# Fitting a helical minibinder to elongation factor P

How does a binder grip a surface where greasy and polar groups lie side by side? This site on elongation factor P, made of strands and adjoining loops, mixes leucine, methionine and tyrosine with amides and carboxylates. Covering the nonpolar groups is favorable, but polar groups stripped of water need new partners.

The target sequence: MAKASDIKNGNILRFNGELVQVEEFLHRTPGNLRAFYQARMRNVKTGKLVEYRFRVDEEVEICRVETSDYQYLYEDGDALVVMDNNTYEQFNIPKLLFGKSVRFLKEGMNVIIAFESDEPIMAQTPSHVELEITYSEPAVKGDTSTNALKYATVETGVEIKVPMFINQGDKVKIDTRTGDYIERVK

The starting binder, 68 residues long: DAEEEDKRQFGHYLGQFYMQLGLNVEENAESFQAFKASWRRARAEGLSPQEAFDQFMPMYREMRERAQ

Predicted structure:
């Protein structure tokens, strides 16, 4: 069991039965009081802020987290099956760990998965993906503005907004965090 | 069931494909699609998982060598 003095920014702790990631960790030395650490942490599952003051010698559980690249192979119910690019081992990763960005994943794409004690705890899609447009609304005649947008559907079934010059069959780059069109891919 | 077993076999042989060729992340997208297309075709023609793999590997090695 580690001590609070071992904590560093970015560490994942098991705190009151839940996983939190340390965002800010400051050593405070009040003039006439015992020193402590002021921690600002964020619950990994809910995203809620957790603030706590650790005694210098307080016992803590710093989780050993292993993060690596995986390839998404296929969907299995509420999970994605992914394969470790180095060991070729396969794992079921709950879709919910990816958040809304999972809607932009296509089989064969690479993802980043963090494990703690053989349990997946965090999953990350590529920040940008390239997907084909399978349907787009007709362009509005007379509007030549690059700011004019219309709806289109990408090959994963997701609807996004694109410039009027984008057509069915075009491949586009998308920001997976926002769902925003970035550019047409040649 | 048969669909779930096919998926497991697909994953198993994809892993063998990558391991035998030492493929990396940057090569994965194109190689994945090539394997998947070949697998779908072979399985639809009634080939076993092993037969699908055995058909794919020499074709892919030749294509890779010719692209050099």
């Amino acid at each position: 069991m580690a001590k609070a003095s071992d904590i560093k920014n970015g560490n994942i702790l098991r705190f009151n039965g839940e996983l939190v990631q340390v965002e800010e960790f400051l050593h405070r030395t009040p003039g006439n009081l015992r020193a402590f650490y002021q921690a600002r942490m964020r619950n990994v599952k809910t995203g809620k802020l957790v603030e706590y003051r650790f005694r210098v010698d307080e016992e803590v559980e710093i989780c050993r987290v292993e993060t690596s690249d995986y390839q998404y192979l296929y969907e299995d119910g509420d999970a994605l099956v992914v394969m470790d690019n180095n060991t070729y081992e396969q794992f079921n990763i709950p879709k919910l760990l990816f958040g809304k960005s999972v809607r932009f994943l296509k089989e064969g794409m690479n993802v980043i998965i963090a494990f703690e004690s053989d349990e997946p705890i965090m999953a990350q899609t590529p920040s940008h993906v390239e997907l084909e447009i399978t349907y787009s609304e007709p362009a509005v005649k007379g509007d030549t503005s690059t700011n004019a947008l219309k709806y289109a559907t990408v090959e994963t079934g997701v609807e996004i907004k694109v410039p009027m010059f984008i057509n069915q069959g075009d491949k586009v780059k998308i920001d997976t965090r926002t769902g925003d069109y970035i550019e047409r891919v040649k | 069931d048969a669909e779930e077993e096919d998926k497991r076999q697909f994953g198993h042989y994809l892993g063998q494909f990558y391991m035998q060729l030492g493929l990396n992340v940057e090569e994965n997208a194109e190689s994945f699609q090539a394997f998947k297309a070949s697998w779908r075709r072979a399985r639809a023609e009634g080939l076993s998982p092993q037969e699908a793999f055995d058909q794919f590997m020499p074709m892919y090695r030749e294509m890779r060598e010719r692209a050099q």

The binder meets the site with two helices. The first lies along target Leu73, Tyr74, Met83, Tyr88 and Gln90. The second reaches target Asn85, Glu107, Gly108 and Asn110, and both touch target Gln71.

Each step makes one or two replacements in the current lead, the best binder so far. All structures and outcomes here are computed predictions, not laboratory measurements.

## Step 1: Gly11Glu

Binder Gly11, in the first helix, hydrogen-bonds through its backbone to target Gln90. The replacement sharply lowers predicted affinity and is dropped. The variant cannot be placed reliably on the target, probably because a long, charged side chain does not fit where the helix approaches so closely.

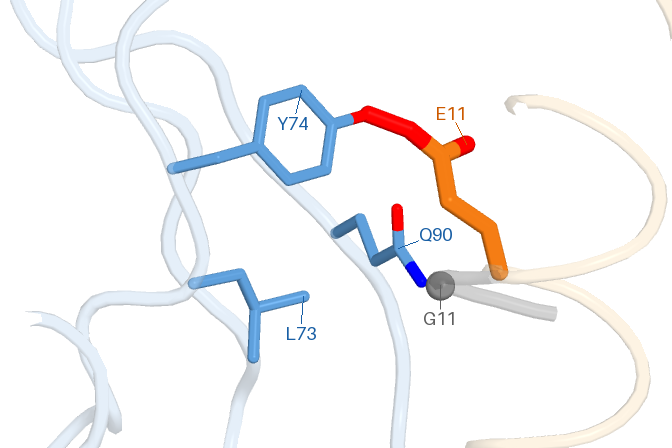
Gly11Glu, with the old residue in gray, the new one in orange, and target Leu73, Tyr74 and Gln90 in blue. Each close-up shows one of several predicted models, with close polar atoms joined by dashes; the text goes by what most predictions agree on, which may be fewer bonds.

## Step 2: Phe10Asp

Binder Phe10, in the first helix, only grazes target Leu73. Aspartate likely makes this a far looser binder than the current lead, and is rejected. No dependable binding arrangement emerges. So slight a contact hardly explains the loss, though the ring may support the binder's own fold.

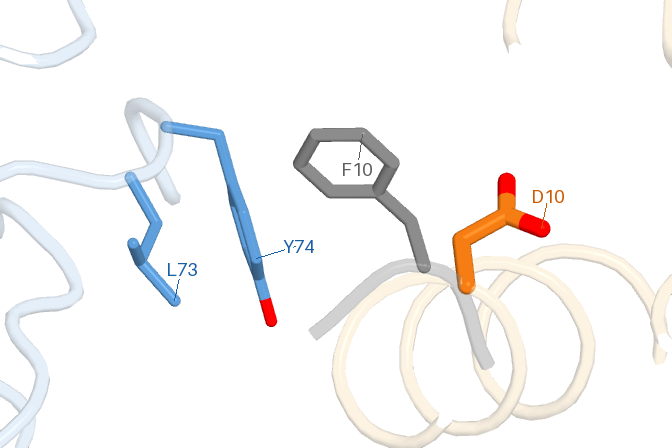
Phe10Asp, overlaid on the earlier design's pose, beside target Leu73 and Tyr74.

## Step 3: Val25Ile

Binder Val25, in the second helix, rests against target Asn85 and Asn110. By the model's account, isoleucine has little effect on binding, so valine stays. Isoleucine touches target Asp69 and Asn110, apparently trading one polar neighbor for another with no gain from the extra carbon.

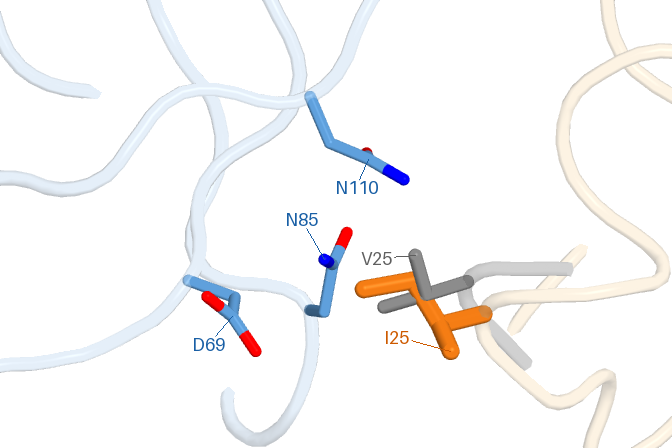
Val25Ile with target Asp69, Asn85 and Asn110.

## Step 4: Phe32Tyr

Binder Phe32, in the second helix, nestles among target Gln71, Leu73, Glu107 and Gly108. In the tyrosine variant, predicted recognition of the target improves, and it becomes the current lead. The ring keeps those neighbors and adds hydrogen bonds to target Glu107 and the backbone of target Leu73. The hydroxyl plausibly helps by finding polar partners without spoiling the ring's fit.

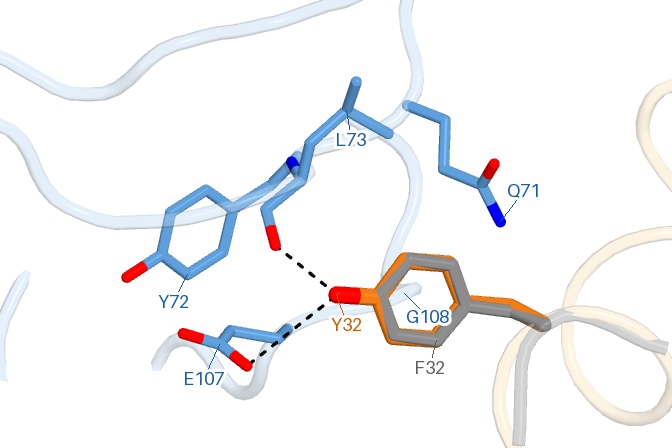
Phe32Tyr among target Gln71, Tyr72, Leu73, Glu107 and Gly108.

## Step 5: Tyr32Asp

Binder Tyr32 now combines ring packing with hydrogen bonds to target Leu73 and Glu107. Carrying aspartate instead, the binder forms a modelled interaction far weaker than the current lead's, so tyrosine stays. The complex has no well-defined geometry. Aspartate removes the ring and would bring negative charge near target Glu107, and either could be costly.

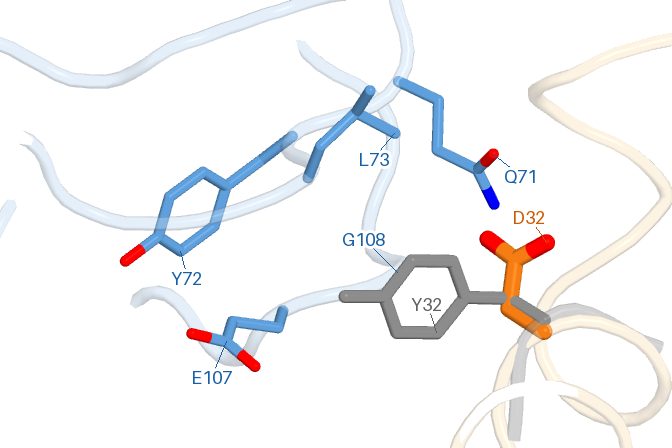
Tyr32Asp, overlaid on the earlier design's pose, with target Gln71, Leu73, Glu107 and Gly108.

## Step 6: Asn28Glu

Binder Asn28, in the second helix, hydrogen-bonds to target Asn85 and, through its backbone, to target Gln71. Glutamate is expected to leave the binder less able to bind, and is not kept.

Glu28 makes no lasting target contact. Binder Lys7 and Gly11 also lose their hydrogen bonds to target Glu75 and Gln90, and binder Tyr32 stops packing against target Leu73. A carboxylate cannot donate hydrogen bonds as an amide can and is harder to strip of water, which may unsettle the wider interface.

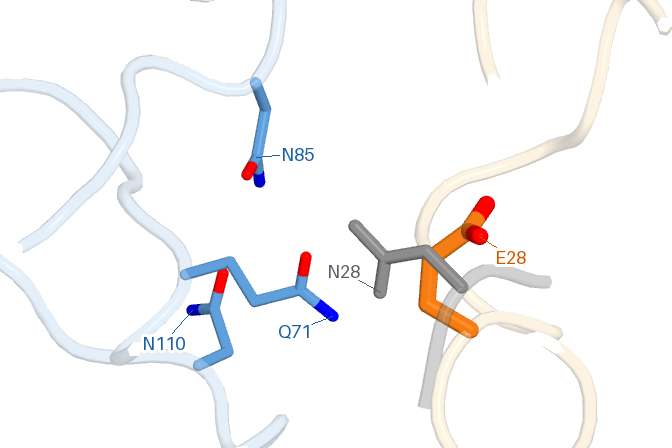
Asn28Glu with target Gln71, Asn85 and Asn110.

## Step 7: Gly15Tyr + Arg40Glu

Binder Gly15, in the first helix, brushes target Met83 and Tyr88, while binder Arg40, in the second, has no persistent target contact. Together the replacements greatly lower computed affinity, and neither is kept. The binder's placement becomes uncertain. Crowding by the new ring is a reasonable guess, but its effect cannot be separated from the charge reversal.

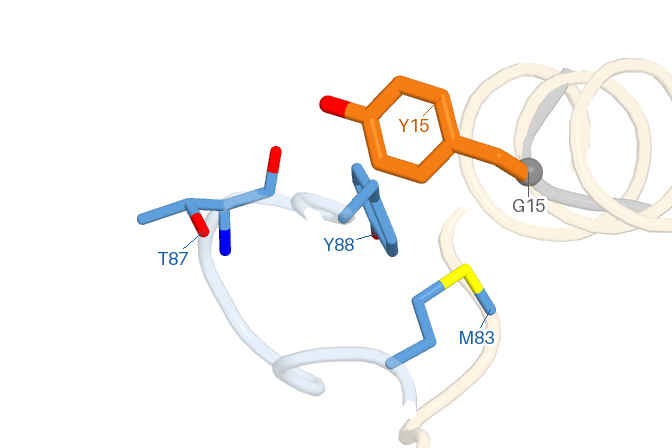
Gly15Tyr, overlaid on the earlier design's pose, with target Met83, Thr87 and Tyr88.

## Step 8: Val25Lys

In the current lead, binder Val25 leans on target Asn85. Lysine is predicted to make a tighter binder, and this variant takes the lead. Lys25 lies against target Asp69 and Asn85 and forms a salt bridge with that aspartate, although binder Tyr32 loses its packing with target Gln71. Isoleucine reaches the same aspartate without benefit, so the positive charge is the likely advantage.

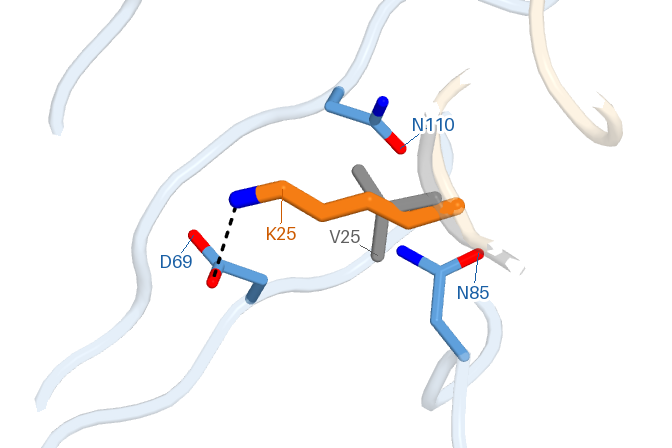
Val25Lys with target Asp69, Asn85 and Asn110.

## Step 9: Asn28Gln + Tyr32Phe

Binder Asn28 hydrogen-bonds to target Gln71 and Asn85, and binder Tyr32 to target Leu73 and Glu107. According to the model, the pair of replacements likely enhances binding, and both join Lys25 in the current lead.

Gln28 preserves the asparagine's hydrogen bonds, adds one to the backbone of target Asn85 and settles against that residue. Phe32 gives up the hydroxyl's bonds but regains contact with target Gln71, and binder Leu14 gains packing with target Leu73. The longer amide may reach the loop better, but neither replacement is tested alone in this background, so the credit belongs to the pair.

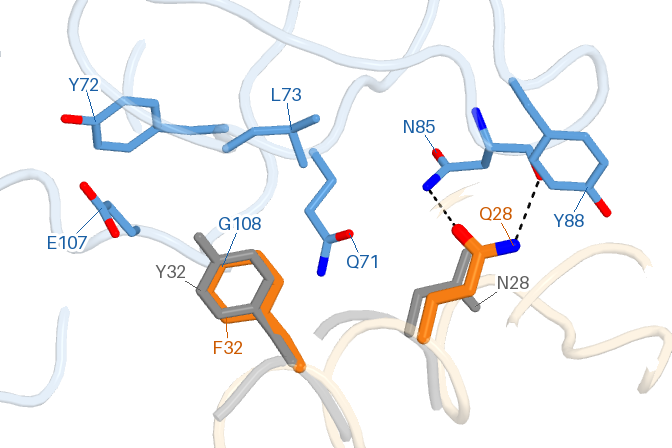
Asn28Gln + Tyr32Phe with target Gln71, Leu73, Asn85, Tyr88, Glu107 and Gly108.

## Step 10: Phe32Trp

Binder Phe32 again sits among target Gln71, Leu73, Glu107 and Gly108. In the tryptophan variant, computed recognition is far poorer, and the current lead stands.

Tryptophan touches the same residues, but other contacts disappear. Binder Leu14 leaves target Met83, and binder Gln28 and Gln33 lose their hydrogen bonds to target Gln71 and Glu107, respectively. The larger ring seems to lever the binder out of position.

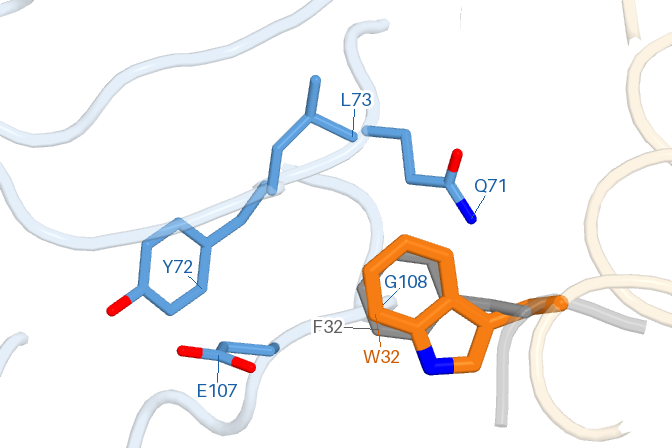
Phe32Trp among target Gln71, Tyr72, Leu73, Glu107 and Gly108.

## Step 11: Gly11Ala

Binder Gly11 still makes its backbone hydrogen bond to target Gln90. With alanine, the predicted interaction roughly matches the current lead's, and glycine stays. Ala11 lacks that bond and lightly contacts target Leu73, Tyr74, Met83 and Gln90. There appears to be room for a methyl group here, though not for glutamate.

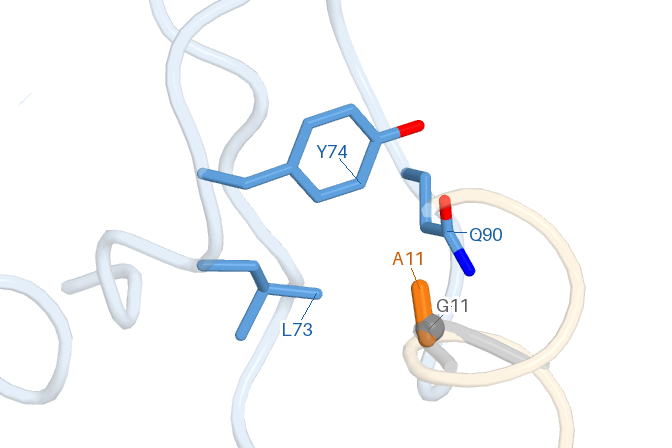
Gly11Ala with target Leu73, Tyr74 and Gln90.

## Step 12: Lys7Met + Met19Val

In the first helix, binder Lys7 lies along target Tyr74 and hydrogen-bonds to the backbone of target Glu75, while binder Met19 touches target Tyr88. The double variant is expected to be much less able to bind, and is discarded.

Both new side chains keep their tyrosine contacts, but methionine cannot supply lysine's hydrogen bond. Binder Gly11 and Gln28 also lose hydrogen bonds to target Gln90 and Asn85, and binder Leu14 parts from target Leu73. The missing amine, the shorter branched valine, or both may shift the helix.

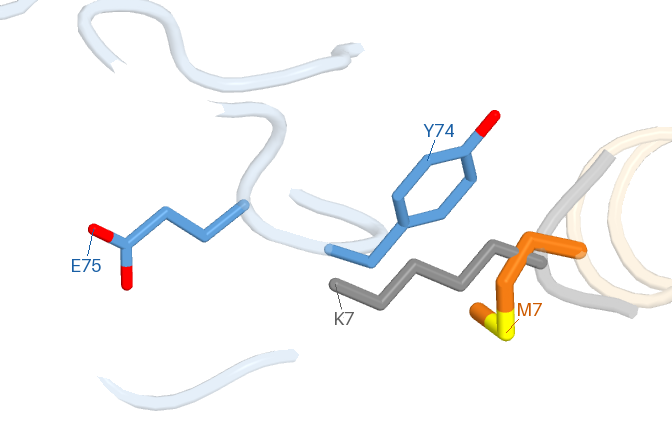
Lys7Met with target Tyr74 and Glu75.

## Step 13: Phe32Asn

The ring of binder Phe32 spans target Gln71 and Leu73 on one side and target Glu107 and Gly108 on the other. Asparagine lowers predicted affinity steeply and is rejected. No convincing complex results. Since this neutral residue fares badly as aspartate does, losing the ring probably matters even without charge repulsion.

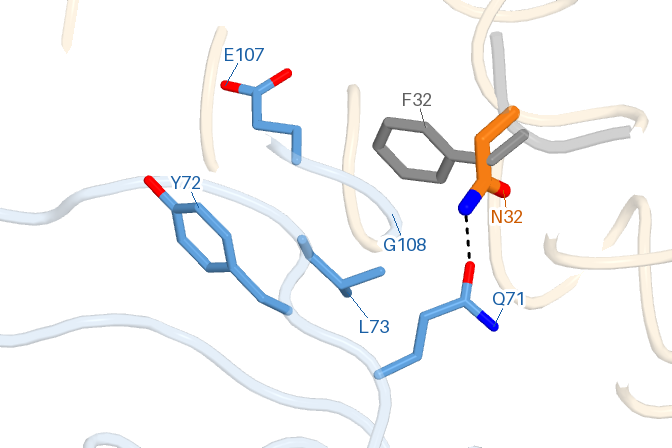
Phe32Asn among target Gln71, Tyr72, Leu73, Glu107 and Gly108.

## Step 14: Ala29Gln

Binder Ala29, in the second helix, skims target Gln71, Gly108 and Asn110. Glutamine makes the modelled binder neither clearly tighter nor looser, so alanine remains. Gln29 rests on target Asn110 and hydrogen-bonds to it. That bond may only repay the cost of displacing water and immobilizing a flexible side chain.

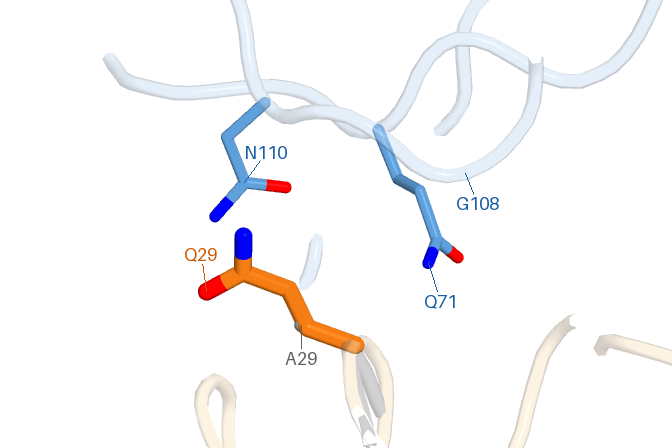
Ala29Gln with target Gln71, Gly108 and Asn110.

## Step 15: Tyr18Leu + Phe32Ser

Binder Tyr18, in the first helix, covers target Gln71, Met83 and Tyr88 and hydrogen-bonds to that glutamine. Binder Phe32 occupies the neighboring patch around target Leu73 and Glu107. The model suggests that the pair greatly diminishes binding, and the current lead is unchanged. The variant finds no reliable position. Removing both rings presumably strips away much of the central packing, though each one's share is unknown.

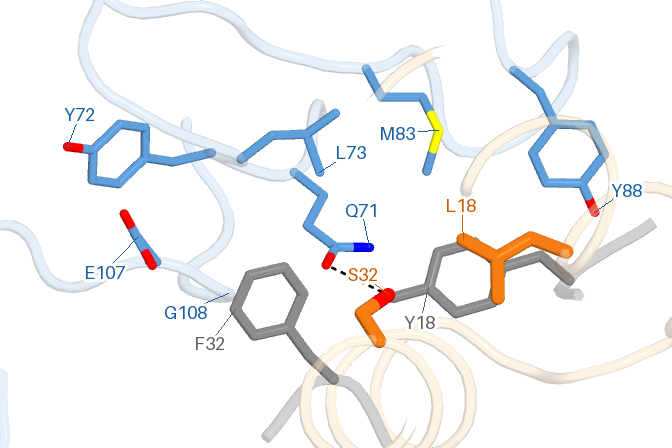
Tyr18Leu + Phe32Ser with target Gln71, Leu73, Met83, Tyr88, Glu107 and Gly108.

## Step 16: Arg8Trp

Binder Arg8, in the first helix, makes only glancing contact with target Tyr74. Predicted recognition by the tryptophan variant about equals the current lead's, and arginine stays. The backbone of Trp8 hydrogen-bonds to target Gln90 while that of binder Gly11 ceases to, which looks like an even exchange.

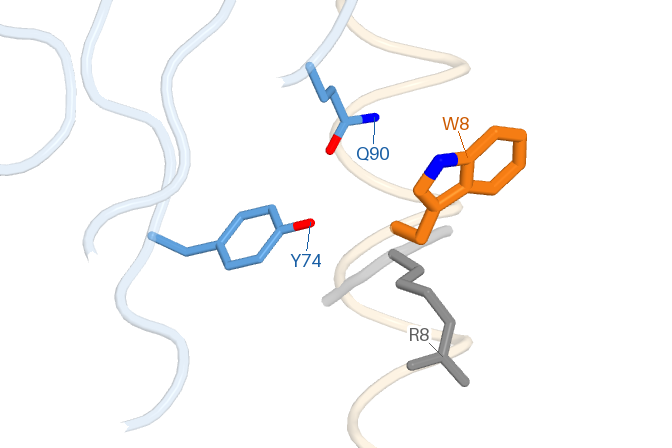
Arg8Trp with target Tyr74 and Gln90.

## Step 17: Gly15Val + Tyr18Leu

Binder Gly15 lies just within reach of target Met83 and Tyr88, and binder Tyr18 contacts both, along with target Gln71. Carrying these replacements, the binder forms a far weaker computed interaction, so neither goes forward. Its bound position is unresolved. Valine may crowd the surface, and leucine lacks tyrosine's ring and hydroxyl, but either replacement could be responsible.

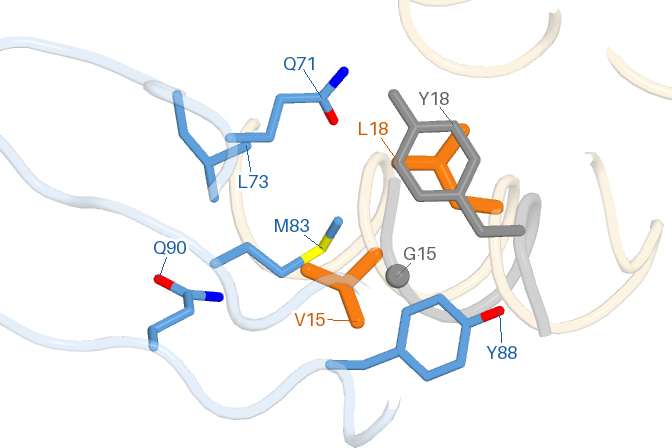
Gly15Val + Tyr18Leu with target Gln71, Leu73, Met83, Tyr88 and Gln90.

## Step 18: Leu14Ile + Ala29Lys

Binder Leu14, in the first helix, presses against target Leu73 and Met83, while binder Ala29 skims target Gln71, Gly108 and Asn110. The variant is expected to bind about as well as the current lead, which is retained.

Ile14 keeps only target Leu73, Lys29 remains as marginal as alanine, and binder Lys25 loses a contact with target Asn110. Both positions seem to allow some variation, although opposing effects could be cancelling.

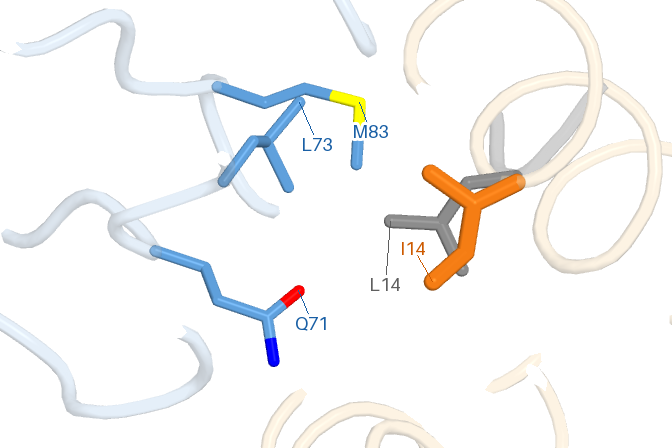
Leu14Ile with target Gln71, Leu73 and Met83.

## The resulting design

The best design overall is the lead from step 9: DAEEEDKRQFGHYLGQFYMQLGLNKEEQAESFQAFKASWRRARAEGLSPQEAFDQFMPMYREMRERAQ

It differs from the start by Val25Lys + Asn28Gln, with position 32 back at phenylalanine. Its predicted binding is far better than the starting binder's, and its interface is modelled with confidence.

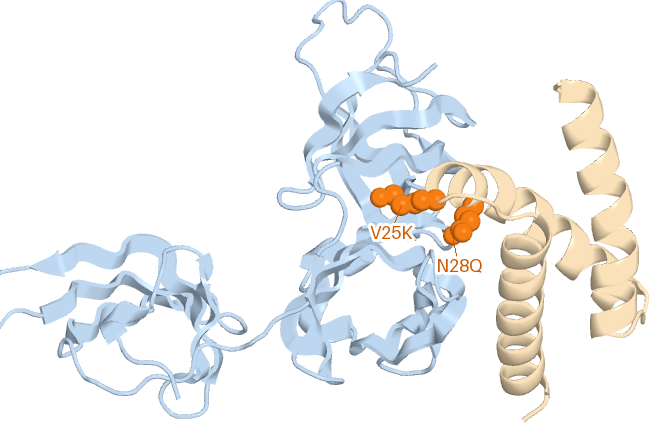
The whole final complex, with the target in pale blue, the binder in pale orange, and the Val25Lys and Asn28Gln side chains as orange spheres.

## What this target wants from a binder

The predictions favor an aromatic and nonpolar center. Binder position 32 does best with a single six-membered ring, phenylalanine or tyrosine, among target Gln71, Leu73, Glu107 and Gly108. Beside it, binder Leu14, Tyr18 and Met19 cover target Leu73, Met83 and Tyr88. Tyr18 looks important, although it is only replaced alongside other residues.

Around that center, they favor matched polar partners: lysine at binder position 25 for target Asp69, and a neutral amide at 28, glutamine in the best design, for target Asn85. That design also keeps binder Lys7 bonded to the backbone of target Glu75, and binder Gln33 and Lys36 engaged with target Glu107. Binder positions 8 and 29 appear more permissive.

Where the first helix runs close to the target, the predictions favor small residues: glycine or alanine at 11 and, on evidence from paired replacements only, glycine at 15. They argue against acidic residues at binder positions 10, 11, 28 and 32, and against either enlarging the ring at 32 to tryptophan or exchanging it for a small polar side chain.